# Redesigning an antibody Fv against nucleoid-associated protein Synpcc7942_0464

The target, Synpcc7942_0464 from Synechococcus elongatus: MAGKGFGFSLGKMKELADAFKKAQQVQEGAKQVQEDLNNMEIEGQAQGGLVKVWVSGNQEPLRAEIAPEALNEGAEVLSELVAAAMKDAYQKSTAAMKEKMEALTAGLGIPGL

The starting Fv, with its heavy chain (HC) and light chain (LC) each numbered sequentially: VH: QVQLVQSGAEVKKPGSSVKVSCKASGGTRPVGLISWVRQAPGQGLEWMGWINIGLGKANYAQKFQGRVIITADESSNTAYMELNSLKSEDTAVYYCAKIRVFYEPGDVDTLLYALDIWGQGTMVTVSS VL: DIVLTQTPLSLPVSLGDQASISCRSSQSLVASSGNNYLHWYLQKPGQSPKLLIYKASNRESGVPDRFSGSGSGTDFTLKISRVEAEDLGVYFCSQTLQGVPVTFGAGTKLELK

A model of the two together, with the target as the first chain:
């Protein structure tokens, strides 16, 4: 292909610098969101707290608590309570991700991302 | 179970600096957020600042802006608090504490937390 | 800037008494979720503070059920139904509504008559 003239104007250099700065802000914001989610302890529970499960904002399992009263329900009911607590924790962790991402995009002026 | 172990007691002269360490260990994962709180003899608790270890970002109480530097070494899971230009009023026990962040729907922009695990404290005495 | 006012500053008791400690905030500590960003710590003599109650009314793991927290908005209460010797020390309330700065009350010393 025939060679093209290369020219940079002050306006074009400013546009490039602005785009780089915005990309860097998105990258830093995304890292902040990742760290915030990792540091969260999110409680899911079933039946008034008979079973509780904690996950991070990135859904990493952290711990569980089973009330002594739940042990009296038998293995089948206890298994259902554990699954319900896990589902509750999962839904809350998913909501945390959404809320953090929405806050990030609102702060950067990128609606809806 | 997470433990926070701080460096030992120090005696300092006015005008010098002190650097207190806080090593986290014993958990299923590294501690990500550490706060620093001090307590002068017979006094209450005074918050100094905190650090996000994974990001290397520190935030300071306005009273300590310019005198305190909070840093961390992510690989050793250790936080540090350095207080410069020491005065006799800086004589206190210095605590590090792990931040537990809670999440509840609707609270996304507010850092809801508590200081759930505390180090043993480091006595810093500033005397001439 | 949120101010926490604890009353009383000193609370002499006999073992077995009920104790009640107040924390009053200059601003409401309730978030849009309905959560109250008010926590209670106990510092026993010669020890570091320990988390006792978080989010106004939730007992930290290992805290005996004789401890209860209540209140919402600006007025919060910590109650001990039957004081034991291990409960002696200084109780601090703390708020984290704004994240930074963290504010502590001045403390309430629970001591034997």
């Amino acid at each position: 292909m025939a060679g093209k003239g290369f020219g940079f104007s002050l306006g074009k250099m400013k546009e490039l610098a602005d785009a780089f700065k915005k990309a860097q802000q998105v990258q830093e914001g995304a890292k902040q969101v990742q760290e915030d989610l990792n540091n969260m302890e999110i409680e899911g529970q079933a039946q008034g707290g008979l079973v509780k499960v904690w996950v991070s904002g990135n859904q990493e399992p952290l711990r569980a608590e089973i009330a002594p009263e739940a042990l009296n329900e038998g293995a089948e009911v206890l298994s259902e309570l554990v699954a319900a607590a896990m589902k509750d924790a999962y839904q809350k962790s998913t909501a945390a991700m959404k809320e953090k991402m929405e806050a990030l995009t609102a702060g950067l002026g990128i609606p809806g991302l | 179970q997470v433990q926070l172990v701080q460096s030992g007691a120090e005696v300092k002269k006015p005008g010098s600096s002190v650097k207190v360490s806080c090593k986290a260990s014993g958990g299923t994962r590294p501690v990500g957020l550490i706060s620093w709180v001090r307590q002068a003899p017979g006094q209450g608790l005074e918050w100094m600042g905190w650090i996000n270890i994974g990001l290397g970002k520190a935030n300071y109480a306005q009273k300590f802006q310019g005198r305190v530097i909070i840093t961390a070494d992510e690989s050793s899971n250790t936080a540090y608090m350095e207080l410069n230009s020491l005065k006799s009023e800086d004589t206190a026990v210095y605590y590090c504490a792990k931040i537990r962040v809670f999440y509840e729907p609707g609270d996304v922009d507010t850092l809801l937390y508590a200081l759930d695990i505390w180090g043993q404290g480091t006595m810093v005495t500033v005397s001439s | 800037d949120i101010v926490l006012t604890q009353t009383p500053l000193s609370l002499p008791v006999s073992l077995g008494d009920q104790a009640s400690i107040s924390c009053r905030s200059s601003q409401s500590l309730v978030a849009s979720s309905g959560n109250n960003y008010l926590h209670w710590y106990l510092q026993k003599p010669g020890q570091s503070p320990k988390l006792l109650i978080y989010k106004a009314s939730n007992r930290e793991s290992g805290v005996p059920d004789r401890f209860s927290g209540s209140g919402s908005g600006t007025d919060f209460t910590l109650k001990i139904s039957r004081v034991e010797a291990e409960d002696l020390g200084v109780y601090f309330c703390s708020q984290t509504l704004q994240g930074v700065p963290v504010t502590f009350g001045a403390g309430t010393k629970l001591e034997l008559k």

All structures and binding outcomes here were computed by a model, and none was measured.

## HC Glu104→Lys

With HC Glu104→Lys applied, predicted binding was weaker than for the starting design, which remained the reference. This CDR-H3 glutamate had made no consistent contact with the target, yet the model could not place the lysine mutant with confidence. No lost contact explains the result, though reversing a charge may have disturbed the loop itself.

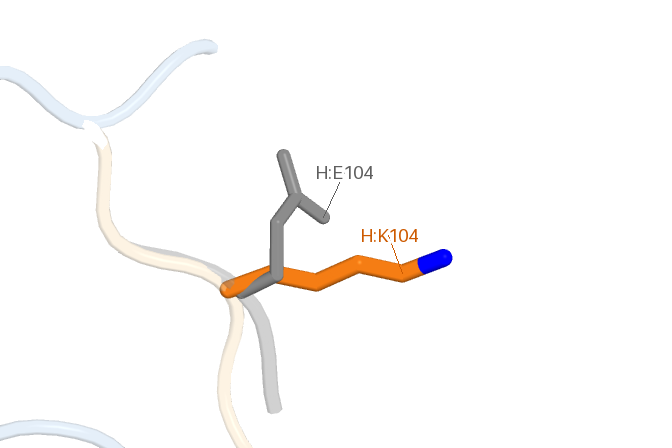
HC Glu104→Lys, with no target residue near enough to draw; close-ups show old side chains in gray, new ones in orange and target residues in blue. These views use one predicted model apiece and draw its polar contacts as dashes; the description keeps to bonds found in a majority of the models.

## HC Lys98→Met / Tyr103→Asp / Gly106→Ala / Asp107→Tyr

Carrying these four CDR-H3 swaps, the Fv was predicted to be a weaker binder than the reference. HC Lys98 had formed a salt bridge with target Glu41. HC Tyr103 had nestled against target Met40, Ile42, Ala95 and Ala96 and hydrogen-bonded to target Glu99, which also bonded to the HC Gly106 backbone and lay at the edge of HC Asp107's reach.

The mutant had no reliable pose. Methionine cannot form a salt bridge, and aspartate is a poor match for a greasy patch beside a glutamate, so either could have contributed.

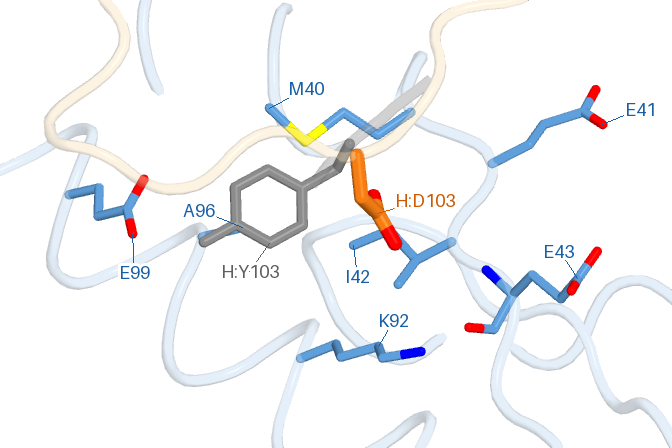
HC Tyr103→Asp, overlaid on the earlier design's pose, near target Met40, Ile42, Ala96 and Glu99.

## HC Leu33→Phe / Phe102→Leu / Tyr103→Trp / LC Leu97→Tyr

In the model, this mutant seemed to bind less strongly than the reference. HC Leu33 in CDR-H1 had rested against target Asn39, HC Phe102 had only grazed target Glu41, and LC Leu97 in CDR-L3 had no regular partner. The swaps added bulk at three positions, including the well-packed HC Tyr103. Crowding is plausible, but the pose was too uncertain to show it.

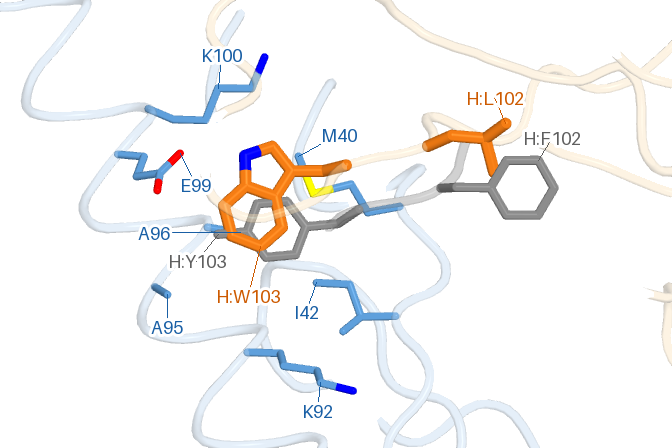
HC Tyr103→Trp and Phe102→Leu, with target residues including Met40, Ile42, Ala96 and Glu99.

## HC Arg29→Ile / Arg100→Glu / Tyr103→Gln / Gly106→Tyr

These swaps appeared to impair predicted binding, and the starting design stayed the reference. In CDR-H1, HC Arg29 had paired with target Glu60, hydrogen-bonded to the backbone of target Asn38 and leaned on target Leu62. In CDR-H3, HC Arg100 had formed a salt bridge with target Glu41.

Isoleucine cannot reproduce arginine's polar bonds, and glutamate would be expected to repel target Glu41. The mutant also lost the HC Tyr103 ring and the flexibility of HC Gly106. With no dependable pose, these possible costs could not be separated.

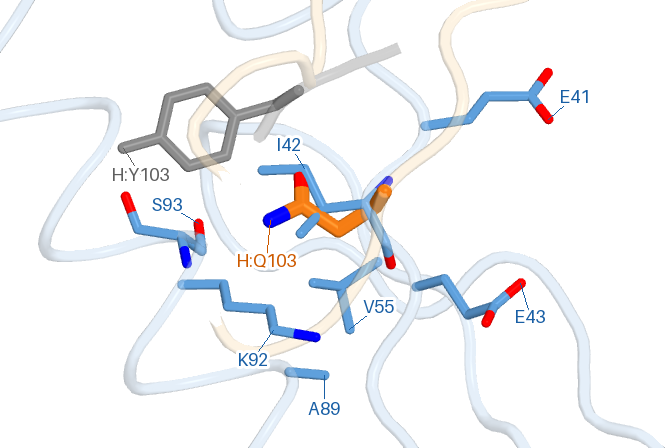
HC Tyr103→Gln, superposed on the earlier design's pose, near target Glu41, Ile42 and Lys92.

## HC Leu111→Met

Introducing HC Leu111→Met raised the predicted affinity, and this mutant became the reference. Neither side chain at this CDR-H3 position touched the target consistently, so the contacts do not account for the gain. Unbranched, flexible methionine may have let the loop settle more comfortably.

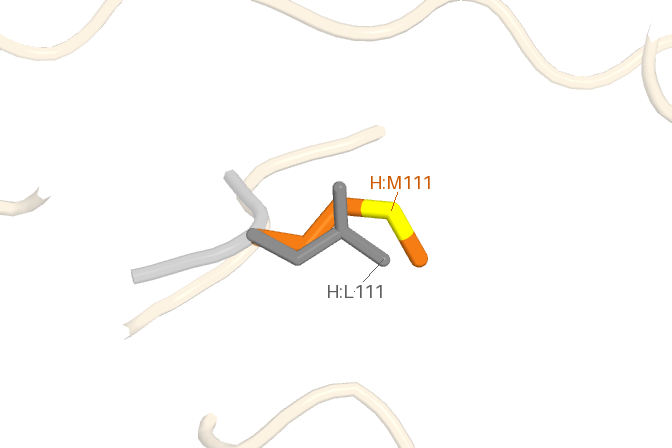
HC Leu111→Met, with no target residue close enough to be shown.

## HC Phe102→Leu

With HC Phe102→Leu applied to the new reference, predicted binding was roughly maintained, and the swap was not kept. Leucine sat against target Glu41, which phenylalanine had only brushed, and HC Tyr103 gained a backbone-to-backbone hydrogen bond with that same strand residue. However, HC Lys98 and HC Arg100 lost their salt bridges to it, and HC Tyr103 lost touch with target Ala95. The gains and losses may have cancelled.

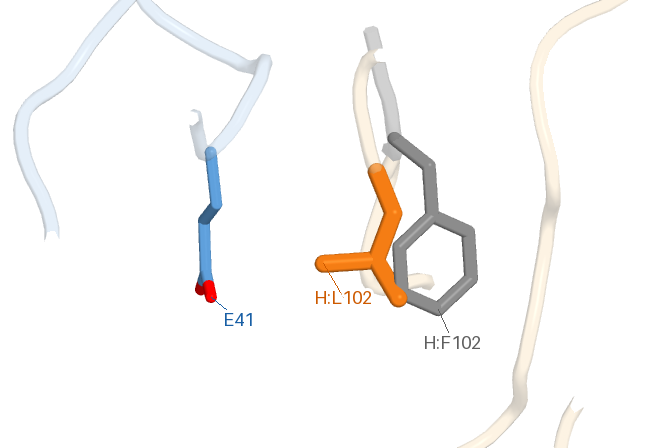
HC Phe102→Leu beside target Glu41.

## HC Thr28→Gly / Leu33→Tyr / Leu55→Phe / Lys98→Arg

Carrying this set, the Fv was modelled as a far weaker binder than the reference. HC Leu55 in CDR-H2 had lain along a target helix at Lys31, Gln32 and Glu35, with HC Leu33 against target Asn39. HC Lys98 had paired with target Glu41, while HC Thr28 had skimmed target Glu60 and Leu62.

No convincing pose emerged. Rigid rings may fit this helix less well than leucines do, although the other swaps could also have been responsible.

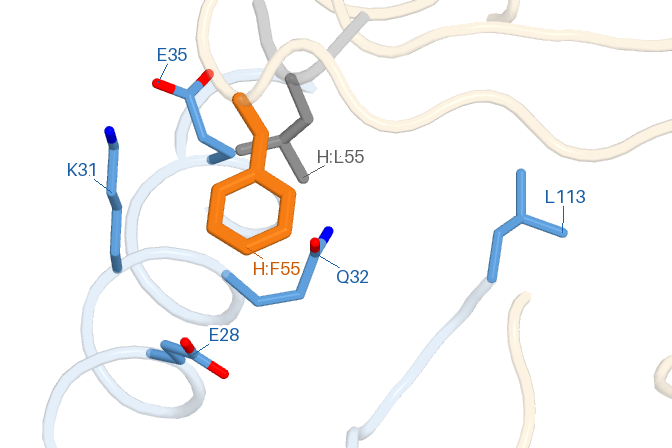
HC Leu55→Phe, with target residues including Lys31, Gln32 and Glu35.

## HC Val101→Arg / Phe102→Leu / LC Val100→Gln

This mutant seemed, in the predictions, to bind about as strongly as the reference, so it was set aside. HC Val101 in CDR-H3 had touched target Met40 and made a backbone hydrogen bond with target Glu41. Arginine kept the backbone bond and traded the hydrophobic contact for a salt bridge with target Asp36.

HC Leu102 again met target Glu41, and HC Tyr103 again gained its backbone bond there while losing target Ala95. HC Val108 lost a backbone hydrogen bond to target Lys100, and LC position 100 in CDR-L3 remained uninvolved. The new salt bridge thus came with no net gain.

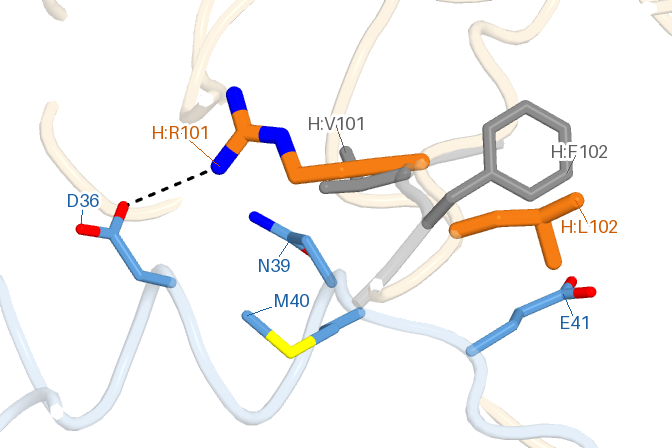
HC Val101→Arg and Phe102→Leu with target Asp36, Asn39, Met40 and Glu41.

## HC Thr28→Asp / Gly32→Gln / Pro105→Lys / Asp109→Trp

These swaps appeared to impair computed binding severely, and the reference was unchanged. In CDR-H1, HC Thr28 had been marginally close to target Glu60 and Leu62, and HC Gly32 to target Asn39. In CDR-H3, HC Pro105 had just reached target Glu99, and HC Asp109 had no lasting contact.

Such faint contacts do not explain so large a drop, and the mutant could not be placed reliably. Glycine and proline often set a loop's shape, so replacing them may have had a structural cost.

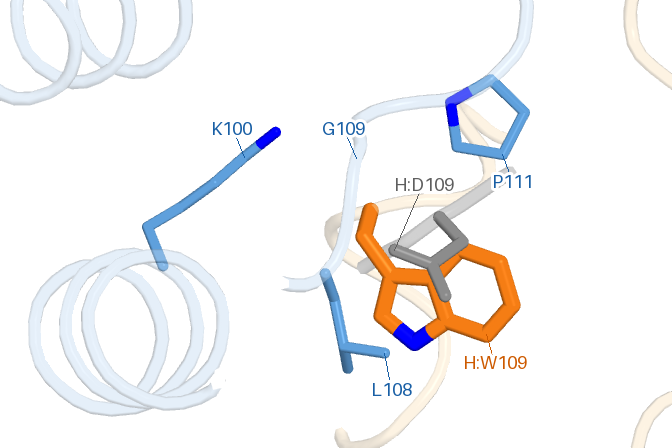
HC Asp109→Trp near target Lys100, Leu108, Gly109 and Pro111.

## HC Val101→Arg / Asp107→Ser / Ala114→Val

Introducing these three CDR-H3 swaps raised the predicted affinity, and all joined HC Met111 in the new reference. This time HC Arg101 formed its salt bridge with target Asp36 while also lying against that residue and target Met40. It kept the backbone bond to target Glu41, though its charge came close to target Lys100.

HC Ser107 made a backbone hydrogen bond to target Glu99, which the aspartate had scarcely reached. Removing a negative charge there may have eased the approach. HC position 114 stayed out of contact. Elsewhere, HC Val108 met target Met40, and HC Glu74 moved near the like-charged target Glu35. Since the arginine had also been part of a neutral mutant, the credit belongs to the combination.

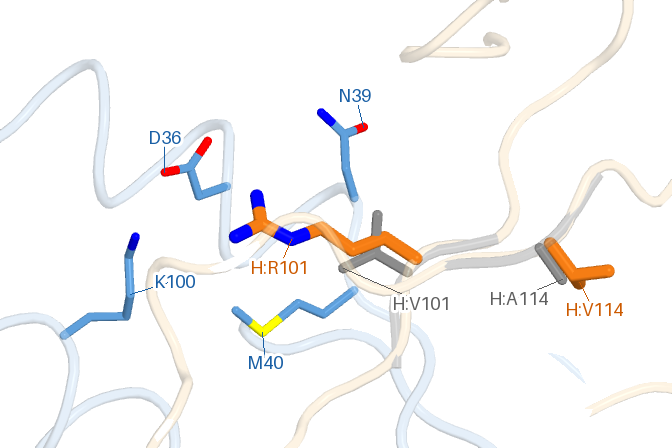
HC Val101→Arg and Ala114→Val, with target Asp36, Asn39, Met40 and Lys100.

## HC Arg29→Tyr / Gly54→Arg / Tyr103→Glu

With these swaps applied, predicted binding fell far below that of the reference, and the Fv docked differently. HC Tyr29 made only glancing contact with target Trp54 and Arg63. In CDR-H2, HC Arg54 replaced a glycine that had hovered near target Lys31 and Glu35, and it took over HC Arg29's old partners: target Glu60, Leu62 and the Asn38 backbone.

HC Glu103 still touched target Met40 and paired with target Lys100, but it sat near the like-charged target Asp36 and lost the tyrosine's contacts with target Ile42, Ala96 and Glu99. The site around target Glu60 seemed to attract arginine, but filling it from another loop did not rescue this mutant.

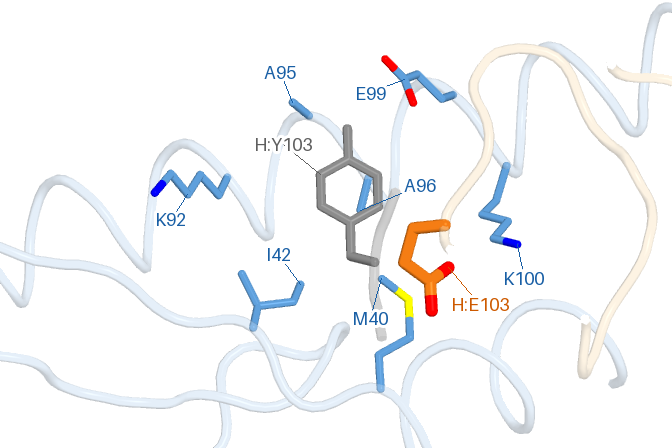
HC Tyr103→Glu, with target residues including Met40, Ile42, Glu99 and Lys100.

## HC Phe102→Leu alongside Arg101, Ser107 and Val114

Carrying HC Phe102→Leu in this background, the Fv was predicted to be a weaker binder than the reference, and the swap was dropped. Phenylalanine had brushed target Met40 and Glu41, whereas leucine brushed only the latter. HC Tyr103 gained its backbone bond to target Glu41, HC Arg29 drew against target Glu60, and HC Val108 reached target Ala96.

Meanwhile, HC Arg101 no longer lay against target Asp36, and HC Ser107 lost its bond to target Glu99. A previously neutral swap may have become costly because it disturbed these newer contacts.

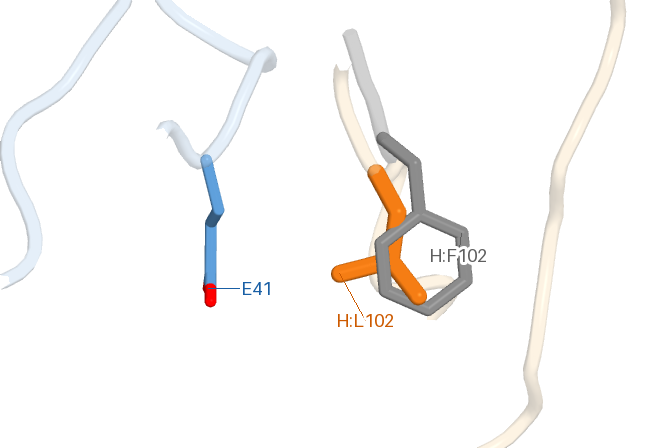
HC Phe102→Leu next to target Glu41.

## HC Phe102→Leu / Thr110→Gly / Leu112→Met / LC Val102→Ile

By the model's estimate, this mutant bound more strongly than the reference, and it took over with all four swaps. The changed residues did little directly. HC Leu102 grazed target Glu41 and HC Gly110 came just within reach of target Met40. HC position 112 in CDR-H3 and LC position 102 in CDR-L3 had no regular contact before or after.

The pose shifted, however. Target Glu35 gained a hydrogen bond and close packing from HC Asn52 in CDR-H2, plus a salt bridge from HC Arg101, and was no longer close to HC Glu74. HC Leu33 left target Asn39, and HC Arg29 lost its bond to the target Asn38 side chain. Better partners for target Glu35 plausibly explain the gain. Leucine alone had hurt this background, so the accompanying swaps evidently mattered.

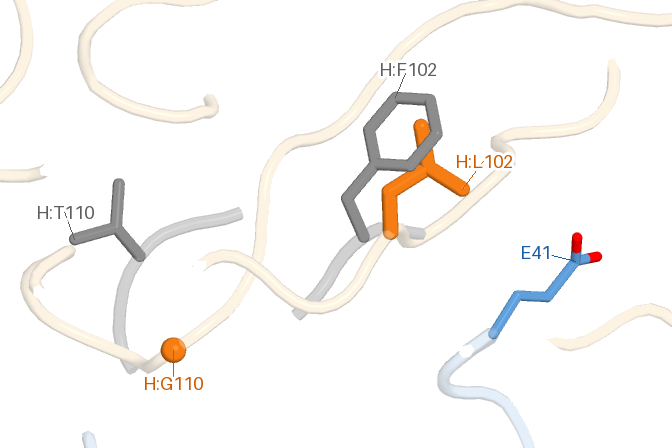
HC Phe102→Leu and Thr110→Gly, shown with target Glu41.

## HC Asn59→Thr / Tyr103→Trp / Asp109→Ile / LC Ser61→His

These swaps appeared to weaken predicted binding greatly, and none was kept. HC Trp103 preserved the tyrosine's hydrogen bonds and its packing against target Met40, Ile42, Lys92 and Ala96, and extended that packing to target Ala95 and Glu99. HC Leu102 also closed in on target Glu41.

On the other side, HC Ile109 lost the backbone hydrogen bond that aspartate had made with target Lys100, and LC His61 in CDR-L2 lost serine's faint contact with target Glu65. HC position 59 in CDR-H2 had no partner either way. These small losses do not readily explain the drop, and broader packing did not prevent it.

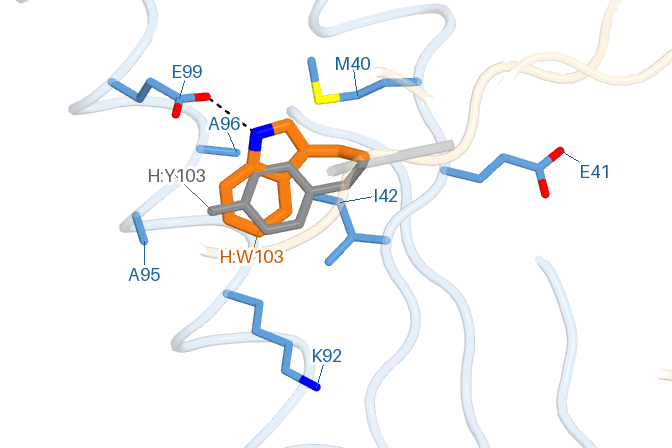
HC Tyr103→Trp, with target residues including Met40, Ile42, Lys92, Ala95 and Glu99.

## LC Val100→Gln

Introducing LC Val100→Gln left the predicted affinity about where it was, and the reference stood. Neither residue engaged the target consistently, which fits this CDR-L3 position tolerating both a hydrophobic and a polar side chain.

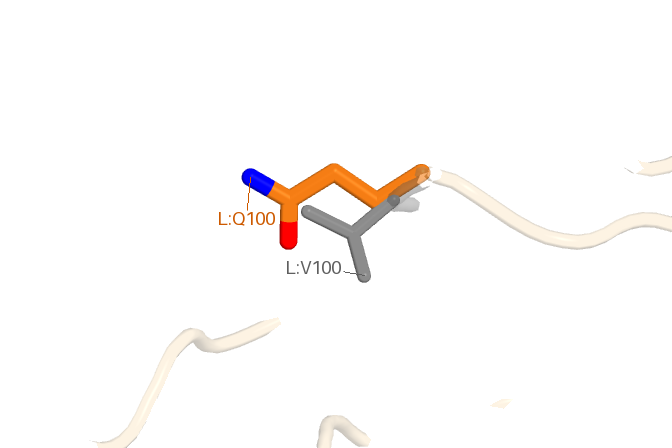
LC Val100→Gln, with no target residue within drawing distance.

## The best design and what the target favors

The best design combined HC Val101→Arg / Phe102→Leu / Asp107→Ser / Thr110→Gly / Leu111→Met / Leu112→Met / Ala114→Val with LC Val102→Ile. It was predicted to bind far better than the start, through a confidently modelled interface.

Its sequence: VH: QVQLVQSGAEVKKPGSSVKVSCKASGGTRPVGLISWVRQAPGQGLEWMGWINIGLGKANYAQKFQGRVIITADESSNTAYMELNSLKSEDTAVYYCAKIRRLYEPGSVDGMMYVLDIWGQGTMVTVSS VL: DIVLTQTPLSLPVSLGDQASISCRSSQSLVASSGNNYLHWYLQKPGQSPKLLIYKASNRESGVPDRFSGSGSGTDFTLKISRVEAEDLGVYFCSQTLQGVPITFGAGTKLELK

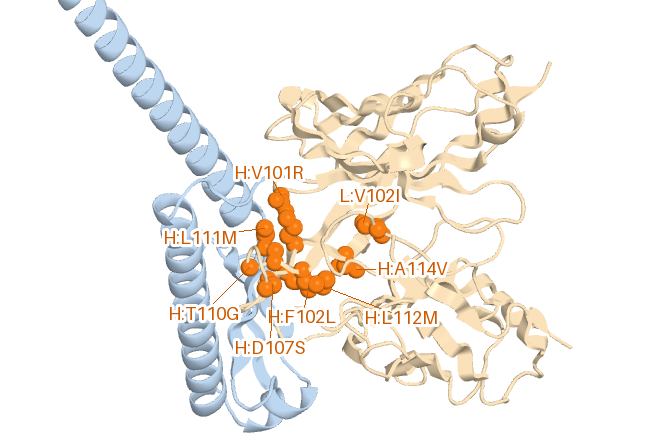
The final complex, with the target in pale blue, the binder in pale orange and side chains that differ from the start as orange spheres.

The predictions favor an interface carried by the heavy chain and centered on CDR-H3. Tyrosine at HC 103 covers target Met40, Ile42, Lys92 and Ala96 while hydrogen-bonding to target Glu99. Backbone bonds from HC Arg101 and HC Tyr103 hold the target strand at Glu41, with HC Arg100 packed alongside. Flexible, hydrophobic HC Met111 ends up against target Asp36 and Met40, and the HC Asp109 backbone bonds to target Lys100.

The models also favor well-placed arginines and polar partners for the target's acidic residues. HC Arg101 pairs with target Glu35 and Asp36, and HC Arg29 pairs with target Glu60 while touching target Leu62 and the Asn38 backbone. HC Asn52 hydrogen-bonds to target Glu35, beside the aliphatic HC Leu55 on the same helix.

The predictions argue against replacing HC Tyr103 or HC Arg29, or putting aromatic rings at HC 33 and 55. Every such mutant fared worse, though each carried other swaps too. They also discourage adding positive charge indiscriminately, since HC Glu104→Lys alone lowered predicted binding. Swaps with little direct contact, such as HC Phe102→Leu, are best judged together with their neighbors in the loop.